# A helical minibinder on a lasso peptide biosynthesis B2 protein

The starting design was a 63-residue minibinder with three helices and a C-terminal tail, resting against strands and neighboring loops of a lasso peptide biosynthesis B2 protein from Colwelliaceae. All structures were models, and every shift in binding was a computed prediction that no experiment checked.

Target sequence, possibly one domain of the protein: MSNSTSKISKLFSLSFNEYKILLKSWILYAKWDWRVSKQSYKKWQKHVVSQTASTELETNTLANSNDANKILAIINLNEMAGRNHYKHMNCLRRCLSQKELLNSFNIETKLHLGVKFVDGKLAAHSWLSSNNQIINDSAEVISTYKELKTSNDQSTLALLK

Starting binder: PSEEEEKERILEKIMKVMKKLGMSDEDAEEMIREISSASDVEQMRKILKEFKKFLRFFFGEDQ

A model of the two together, with the target as the first chain:
Amino acid sequence: MSNSTSKISKLFSLSFNEYKILLKSWILYAKWDWRVSKQSYKKWQKHVVSQTASTELETNTLANSNDANKILAIINLNEMAGRNHYKHMNCLRRCLSQKELLNSFNIETKLHLGVKFVDGKLAAHSWLSSNNQIINDSAEVISTYKELKTSNDQSTLALLK
Amino acid sequence: PSEEEEKERILEKIMKVMKKLGMSDEDAEEMIREISSASDVEQMRKILKEFKKFLRFFFGEDQ
């Protein structure tokens, strides 16, 4: 029996829809990497805000286990694309790619940013929630961070000058 | 200015950055206490610089 053959066979056994999600995810990672790297935060922040899906479509139905399983499946495929990309994709790019991907399935998400001070250093992290439930990280890890809730762009610009 | 005056000035800048980024008053006060108790003036300047660098990393620059 060959373990290498089993691994390759599983890779090629993905359904057509799963390959579509994988390819779309790969493109979204490249798009968001370019956007975040080339544009100022105030420009691409507008794109994050404008990607909010309509809340009238089943926003309160995420308690349904089928929706949770659907979200996990989509995220797992997205993260597979992120691991097999031309550079290391940090948590922000991961979250932005997943946010846009899930929005295309009419699943609204919120982007969260947090910081903590540990060993004289500032650590930063980002994560997503849907219907107030964390979907791409653990609640235990998230609880160690102090959340930032982005506000007025004008005030942020003044601090950066 | 004395070392304590400079520390207070830098801590005020850090507090302003955290609050403008939307950190709650409770979390900001806790983080200021942690920074104040563990850092001298030079470390506080580094932390402020890292706050600005972290902001650029997440909002406009990969490095």

The turn after the binder's first helix formed backbone hydrogen bonds with target Lys149. Its second helix lay against target Lys146 and Phe117, and its third against Val115, Leu122 and Ala124. Each mutant was compared with the parent, the best design up to that point. Throughout, changed residues belong to the binder and the residues they touch to the target.

## The first turn and the Phe117 patch

The first mutant combined Lys20→Gln, Gly22→Trp and Met23→Arg. Lys20 had rested on target Leu159, Gly22 had bonded backbone to backbone with Lys149, and Met23 had lain against Lys146 and Leu148. The result was a large predicted loss, with no reliable binding arrangement. Tryptophan may have crowded the turn, and arginine may have been repelled by the target's lysines.

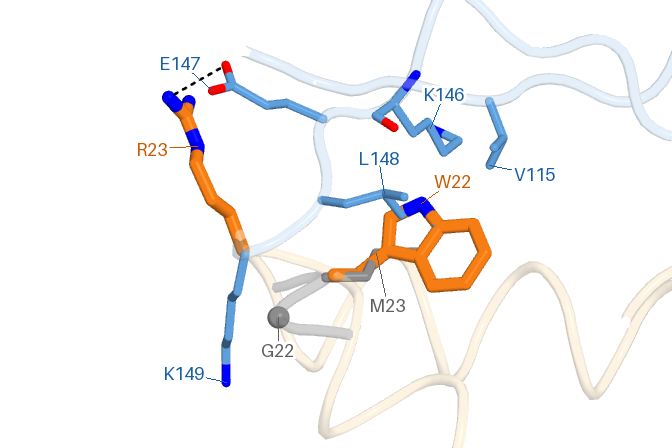
Met23→Arg and Gly22→Trp near target Lys146, Leu148 and Lys149, with old side chains gray, new ones orange and target residues blue. Throughout, dashed lines are the polar contacts of just the one model drawn; the text follows the consensus of the predictions, so the two can differ.

Ser39→Ala, Ile47→Val and Phe59→Tyr came next. Ser39 had grazed target Phe117, Ile47 had pressed against it, and Phe59 had brushed Tyr41 and Thr150. The calculation favored this mutant, which became the parent. The binder shifted, Ala39 and Val47 stayed by Phe117, and Tyr59 lightly touched Thr150 and Leu159. These modest differences did not explain the gain.

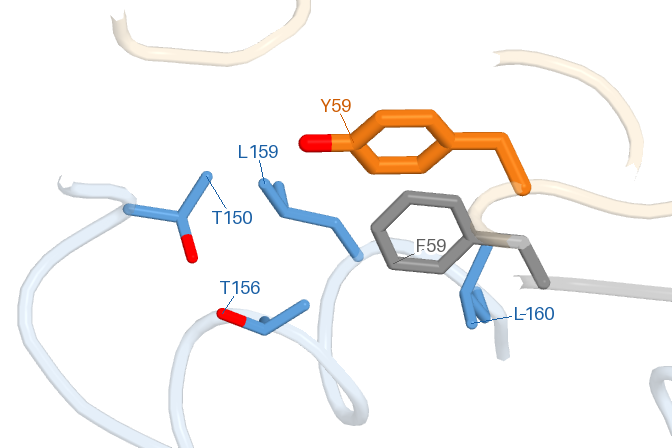
Phe59→Tyr near target Thr150 and Leu159, with the old binder laid onto the new pose.

## Around Lys146 and the strand face

Asp27→Glu altered a residue lying against target Lys146, while Gln43→His and Arg56→Leu replaced glancing contacts with Gly120 and Tyr41. Together they were expected to hurt badly, and no convincing complex emerged. The old contacts offered little explanation, especially as position 27 kept its charge.

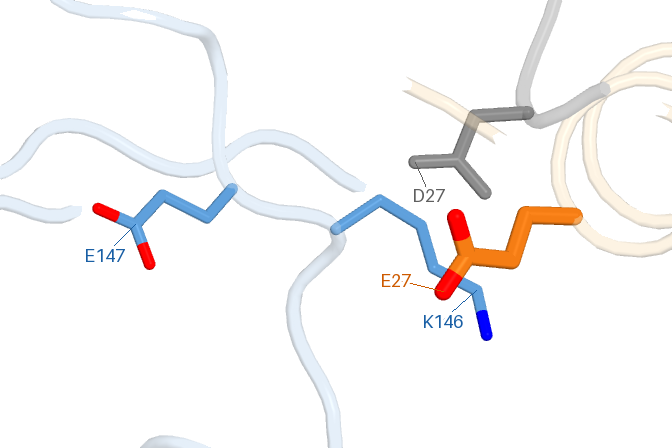
Asp27→Glu beside target Lys146 and Glu147.

In the mutant with Glu30→Trp, Phe51→Tyr and Arg56→Lys, the old residues had formed a salt bridge with target Lys146, covered Val115 and Leu122, and skimmed Tyr41, respectively. It was expected to be a weaker binder. Trp30 still touched Lys146, but the salt bridge passed to binder Asp27, and Lys56 made no lasting contact. Tyr51 kept the old partners, perhaps paying to place a hydroxyl on a nonpolar surface.

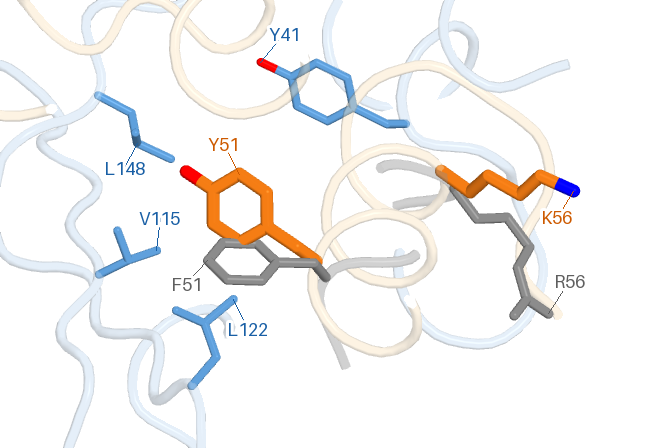
Phe51→Tyr and Arg56→Lys with target Tyr41, Val115, Leu122 and Leu148.

Val17→Ile, Glu50→Pro, Phe54→Met and Arg56→Gln were tried together. In the parent, Phe54 sat against target Leu113, Ala124 and Leu148, Glu50 and Arg56 just reached Leu122 and Tyr41, and Val17 had no stable partner. A predicted loss followed. Pro50 leaned on Leu122, Met54 only grazed Leu148, and Ile17 and Gln56 held no contact. Proline, which lacks a backbone NH, may have disturbed the third helix.

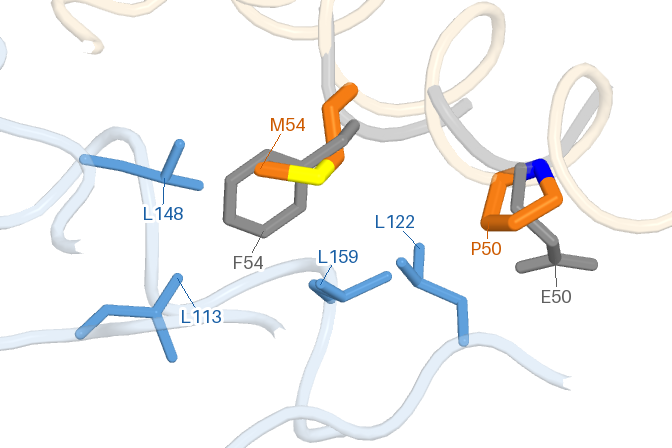
Phe54→Met and Glu50→Pro near target Leu113, Leu122 and Leu148, with the old binder placed on the new pose.

Met23→Arg returned with Asp27→Tyr and Arg56→Phe. Met23 and Asp27 had both met target Lys146, Met23 had also covered Leu148, and Arg56 had brushed Tyr41. The calculation strongly disfavored the mutant and could not place it confidently. Adding a positive charge while removing a negative one plausibly made a poor match for Lys146.

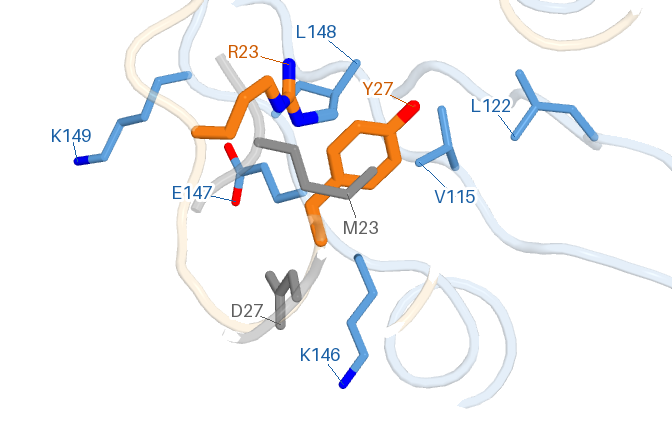
Met23→Arg and Asp27→Tyr near target Lys146, Glu147 and Leu148.

Gly22→Gln, Met31→Glu and Phe57→Trp spanned the interface. Gly22 had bonded to the backbone of target Lys149, Met31 had lain across Val115, Lys116 and Phe117, and Phe57 had met Tyr41 and Trp44. The predicted loss was large, leaving no trustworthy pose. Burying glutamate where methionine had fitted was a likely cost, though either other change could have contributed.

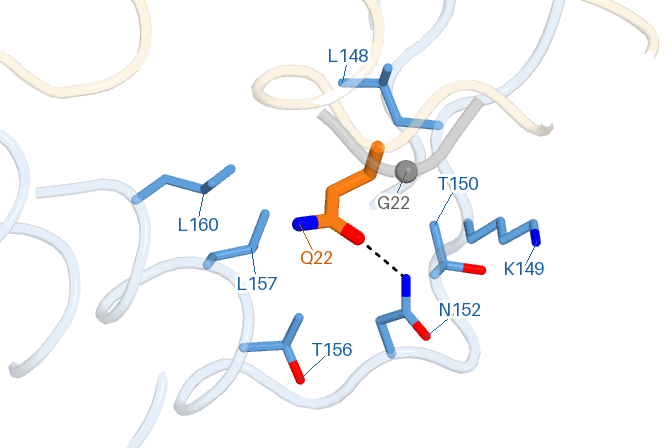
Gly22→Gln near target Leu148, Lys149 and Thr150.

Asp27→Ser and Glu30→Ala removed the acids beside target Lys146, including its salt-bridge partner, while Tyr59→Val replaced a ring that skimmed Thr150 and Leu159. The set was expected to hurt. Ser27 stayed against Lys146, but Ala30 lost contact. Val59 met Leu160, and the backbone of binder Phe58 gained a hydrogen bond to Tyr41, apparently too little to offset the lost charge pairing or ring.

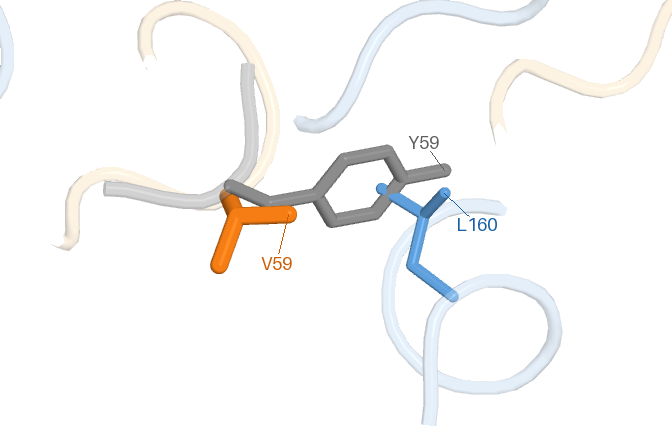
Tyr59→Val beside target Leu160, with the old binder overlaid on the new pose.

## The end of the third helix and its neighbors

Another mutant carried Ala38→Glu, Phe54→Tyr and Gly60→Lys. Ala38 and Gly60 had only fringe contacts with target Phe117 and Tyr41, whereas Phe54 rested on Leu113, Ala124 and Leu148. Predicted binding was essentially unchanged, and the parent was retained. Tyr54 lay against Val115, Leu122 and Ala124, while Glu38 grazed Phe117 and Lys60 grazed Lys42. The new charges probably stayed exposed enough to be tolerated.

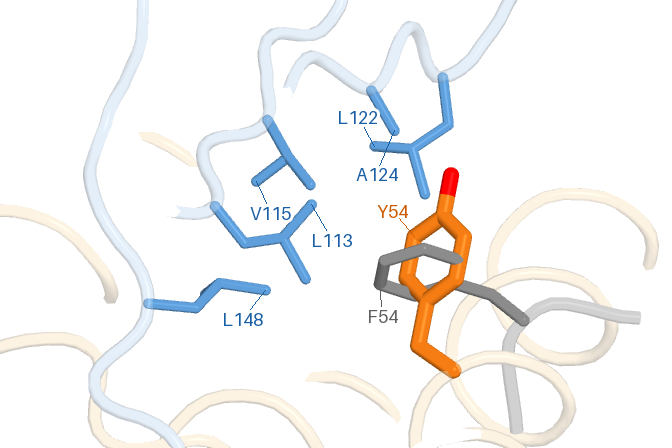
Phe54→Tyr among target Leu113, Val115, Leu122, Ala124 and Leu148.

Glu34→Phe, Phe58→Asp and Tyr59→Val followed. Glu34 had lightly touched target Phe117 and Lys146, Phe58 had pressed on Leu113, and Tyr59 had brushed Thr150 and Leu159. This was expected to be a much weaker binder, and its placement was uncertain. Aspartate would have been costly to shield from water beside a leucine.

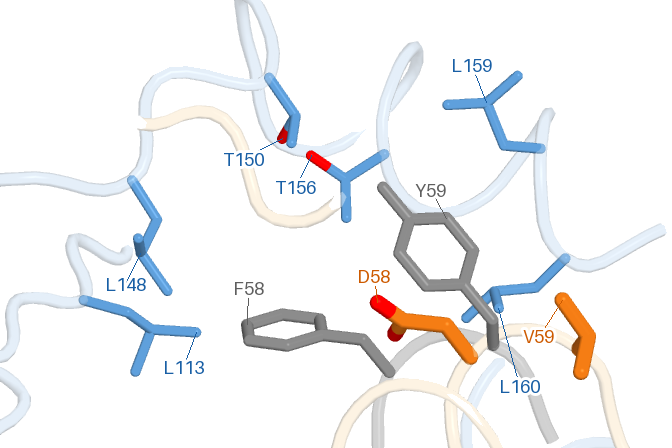
Phe58→Asp and Tyr59→Val near target Leu113, Thr150 and Leu159, with the mutant laid onto the earlier pose.

Gln43→Tyr accompanied Phe54→Met and Phe57→Ile. Gln43 had just reached target Gly120, Phe54 had covered Leu113, Ala124 and Leu148, and Phe57 had adjoined Tyr41 and Trp44. The calculation disfavored them heavily, yielding no dependable complex. Isoleucine may have been a poor substitute for a flat ring beside the target's aromatic pair.

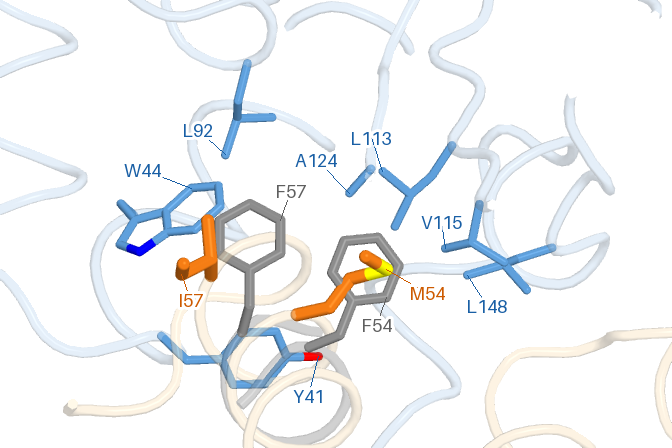
Phe54→Met and Phe57→Ile near target Tyr41, Trp44, Leu113 and Leu148.

Leu21→Ile, Glu30→Lys and Phe51→Tyr altered the contact with target Leu148, the salt bridge to Lys146, and the packing on Val115 and Leu122. A large predicted loss resulted, without a credible pose. Charge reversal beside Lys146 was an obvious suspect, although the branching of isoleucine or the hydroxyl of tyrosine might also have mattered.

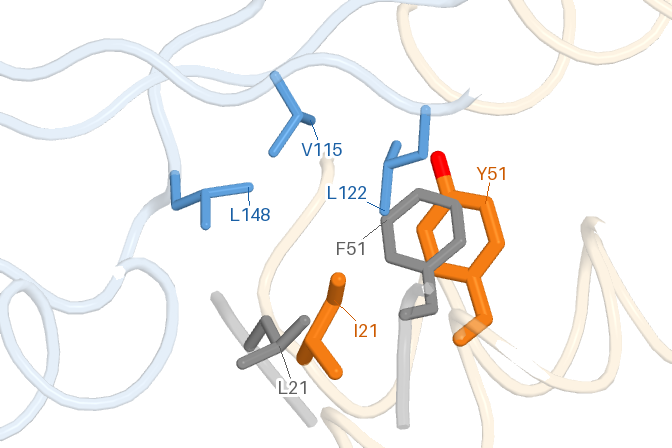
Leu21→Ile and Phe51→Tyr with target Val115, Leu122 and Leu148.

Ala38→Gly and Phe54→Met were then combined with Phe57→Tyr. Ala38 had grazed target Phe117, Phe54 had lain on Leu113, Ala124 and Leu148, and Phe57 had met Tyr41 and Trp44. The changes were expected to help, and this mutant became the parent. Tyr57 kept both aromatic partners and added a hydrogen bond to Trp44, a plausible but unisolated source of the gain. Met54 settled on Val115, Gly38 skimmed Phe117 and Gly120, and binder Phe58 reached Tyr41. Since Met54 had also appeared in disfavored mutants, its value probably depended on its companions.

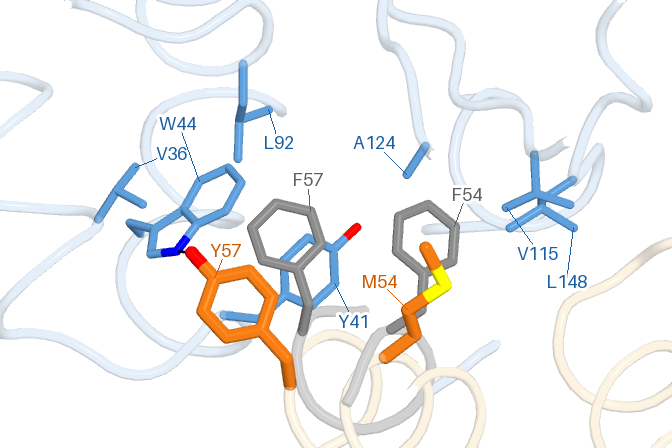
Phe57→Tyr and Phe54→Met with target Tyr41, Trp44 and Val115.

## The turn and the C-terminal tail

Gly22→Ser, Tyr57→Leu and Tyr59→Phe acted at both sites. Gly22 had supplied its backbone bond to target Lys149, Tyr57 had packed against Tyr41 and Trp44 and bonded to the latter, and Tyr59 now rested on Leu160. The mutant was expected to be a weaker binder. It moved on the target, with Ser22 merely touching Lys149, Leu57 scarcely reaching the aromatic pair, and Phe59 meeting Thr156. The lost hydrogen bonds offered a likely explanation.

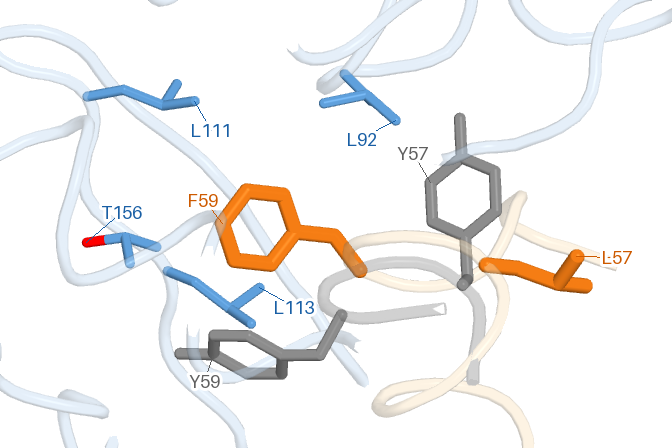
Tyr59→Phe and Tyr57→Leu near target Leu92, Leu113 and Thr156, with the old binder laid onto the new pose.

Gly22→Ser was also tested with Asp27→Gln and Glu30→Met, affecting the backbone link to target Lys149 and the acids against Lys146. The calculation disfavored this by a wide margin and found no secure pose. The salt bridge was no longer possible, and the turn may have needed a backbone shape that glycine adopts most easily.

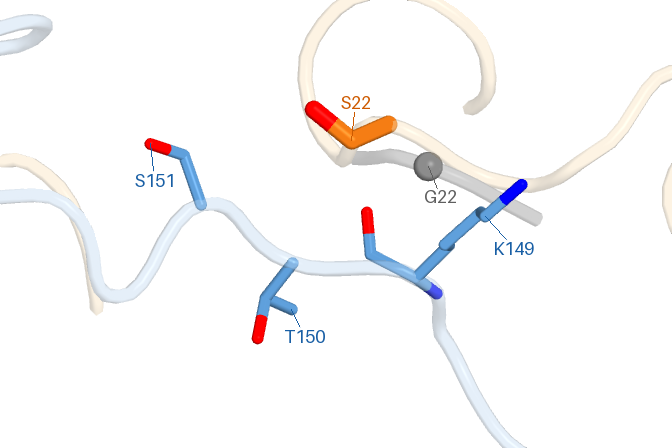
Gly22→Ser beside target Lys149, Thr150 and Ser151.

Glu12→Arg, Glu50→Arg, Phe58→Pro and Asp62→Leu formed the next mutant. Glu12 and Asp62 had lacked stable partners, Glu50 had brushed target Leu122, and Phe58 had covered Tyr41 and Leu113. The outcome was a predicted gain, making this the new parent. Leu62 nestled against Cys91, Leu92, Ala124 and His125, its backbone bonding to Asn90 and Arg93. Arg50 bonded to the backbone of Leu122, Pro58 kept Tyr41, and Arg12 stayed free.

Elsewhere in the binder, Leu21 gained hydrogen bonds to target Thr150 and Tyr59 reached Tyr41, while Tyr57 lost its hold on Trp44. Proline may have steered the tail while leucine anchored it, though neither was tested alone.

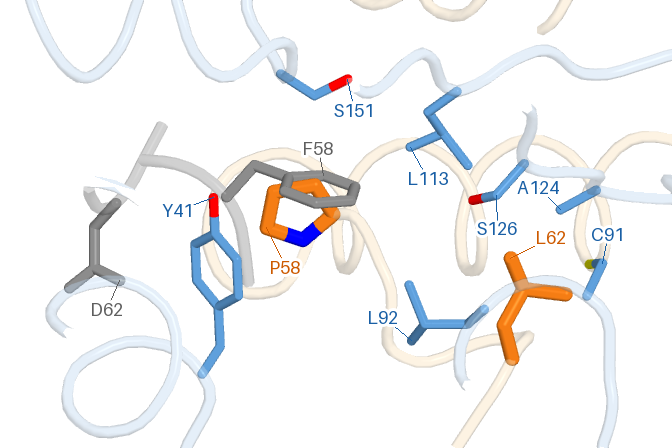
Asp62→Leu and Phe58→Pro near target Tyr41, Cys91, Leu92 and Ala124, with the old binder placed on the new pose.

Glu8→Arg, Val17→Ile and Ser37→Asn involved residues with no persistent target contact. They were expected neither to help nor to hurt appreciably, so the parent stayed. The replacements also remained clear of the target, which probably explained the indifference.

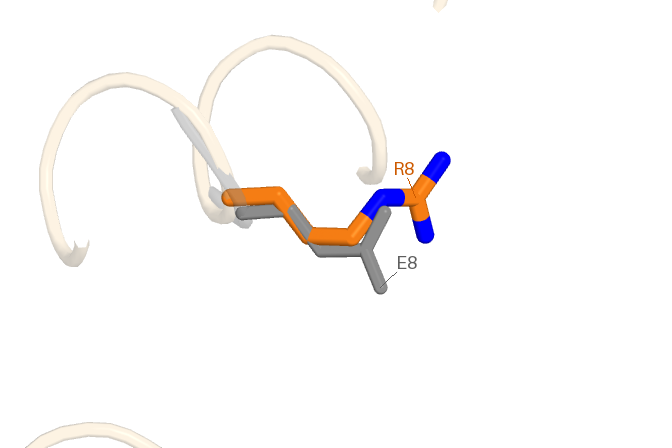
Glu8→Arg, with no target residue close enough to be drawn.

Ile35→Val came with Tyr59→Asn and Gln63→Met. Ile35 had rested on target Phe117. Tyr59 was by now surrounded by Tyr41, Trp44, Leu92, Leu111, Leu113 and Ser151, and bonded to the backbone of Ser151. Gln63 had touched Val36 and bonded through its backbone to Arg93. The predicted loss was large. Val35 kept Phe117, but Asn59 and Met63 disengaged, the binder shifted, and its bonds from Leu21 to Thr150 and Leu62 to Asn90 disappeared. Asparagine was probably too small and polar to fill the tyrosine's pocket.

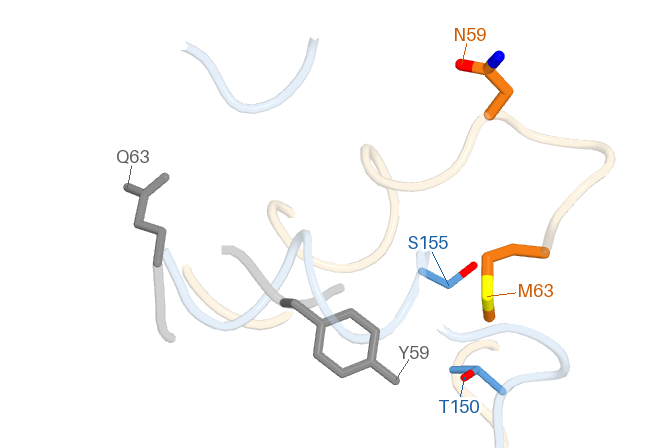
Tyr59→Asn and Gln63→Met near target Thr150 and Ser155, with the old binder overlaid on the new pose.

## The interface as a whole

The best design carried Glu12→Arg, Ala38→Gly, Ser39→Ala, Ile47→Val, Glu50→Arg, Phe54→Met, Phe57→Tyr, Phe58→Pro, Phe59→Tyr and Asp62→Leu. It was expected to be a far stronger binder than the starting design, and its interface was modelled with confidence.

Final binder: PSEEEEKERILRKIMKVMKKLGMSDEDAEEMIREISSGADVEQMRKVLKRFKKMLRYPYGELQ

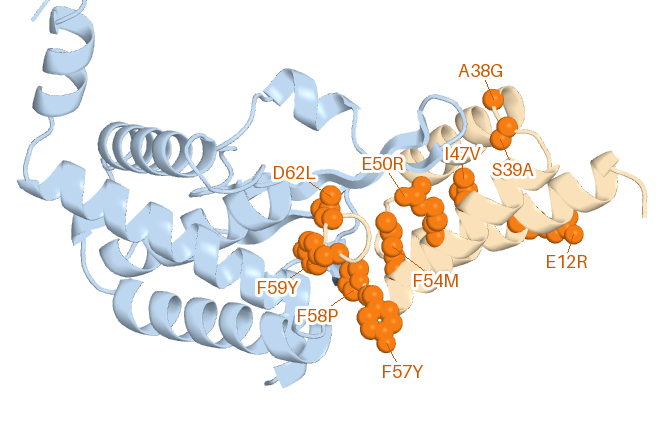
The whole final complex, with the target pale blue, the binder pale orange and the side chains that differ from the start as orange spheres.

Because changes always came in groups, preferences at single positions remained inferences. The predictions favored a binder turn of Leu21, Gly22 and Met23 against target Leu148 and the backbone of Lys149 and Thr150, with acids at 27 and 30 facing Lys146. Nonpolar side chains at binder positions 31, 35, 39, 47, 51 and 54 covered target Val115, Phe117 and Leu122, and Arg50 added a bond to the target backbone. In the tail, the predictions favored Tyr57 and Pro58, followed by Tyr59 in the pocket lined by target Tyr41, Trp44 and Leu113, and Leu62 against Cys91 and Leu92.

They disfavored mutants that replaced Gly22, removed or reversed the charge at 30, put charged groups at 23, 31 or 58, or gave up the ring at 57 or 59.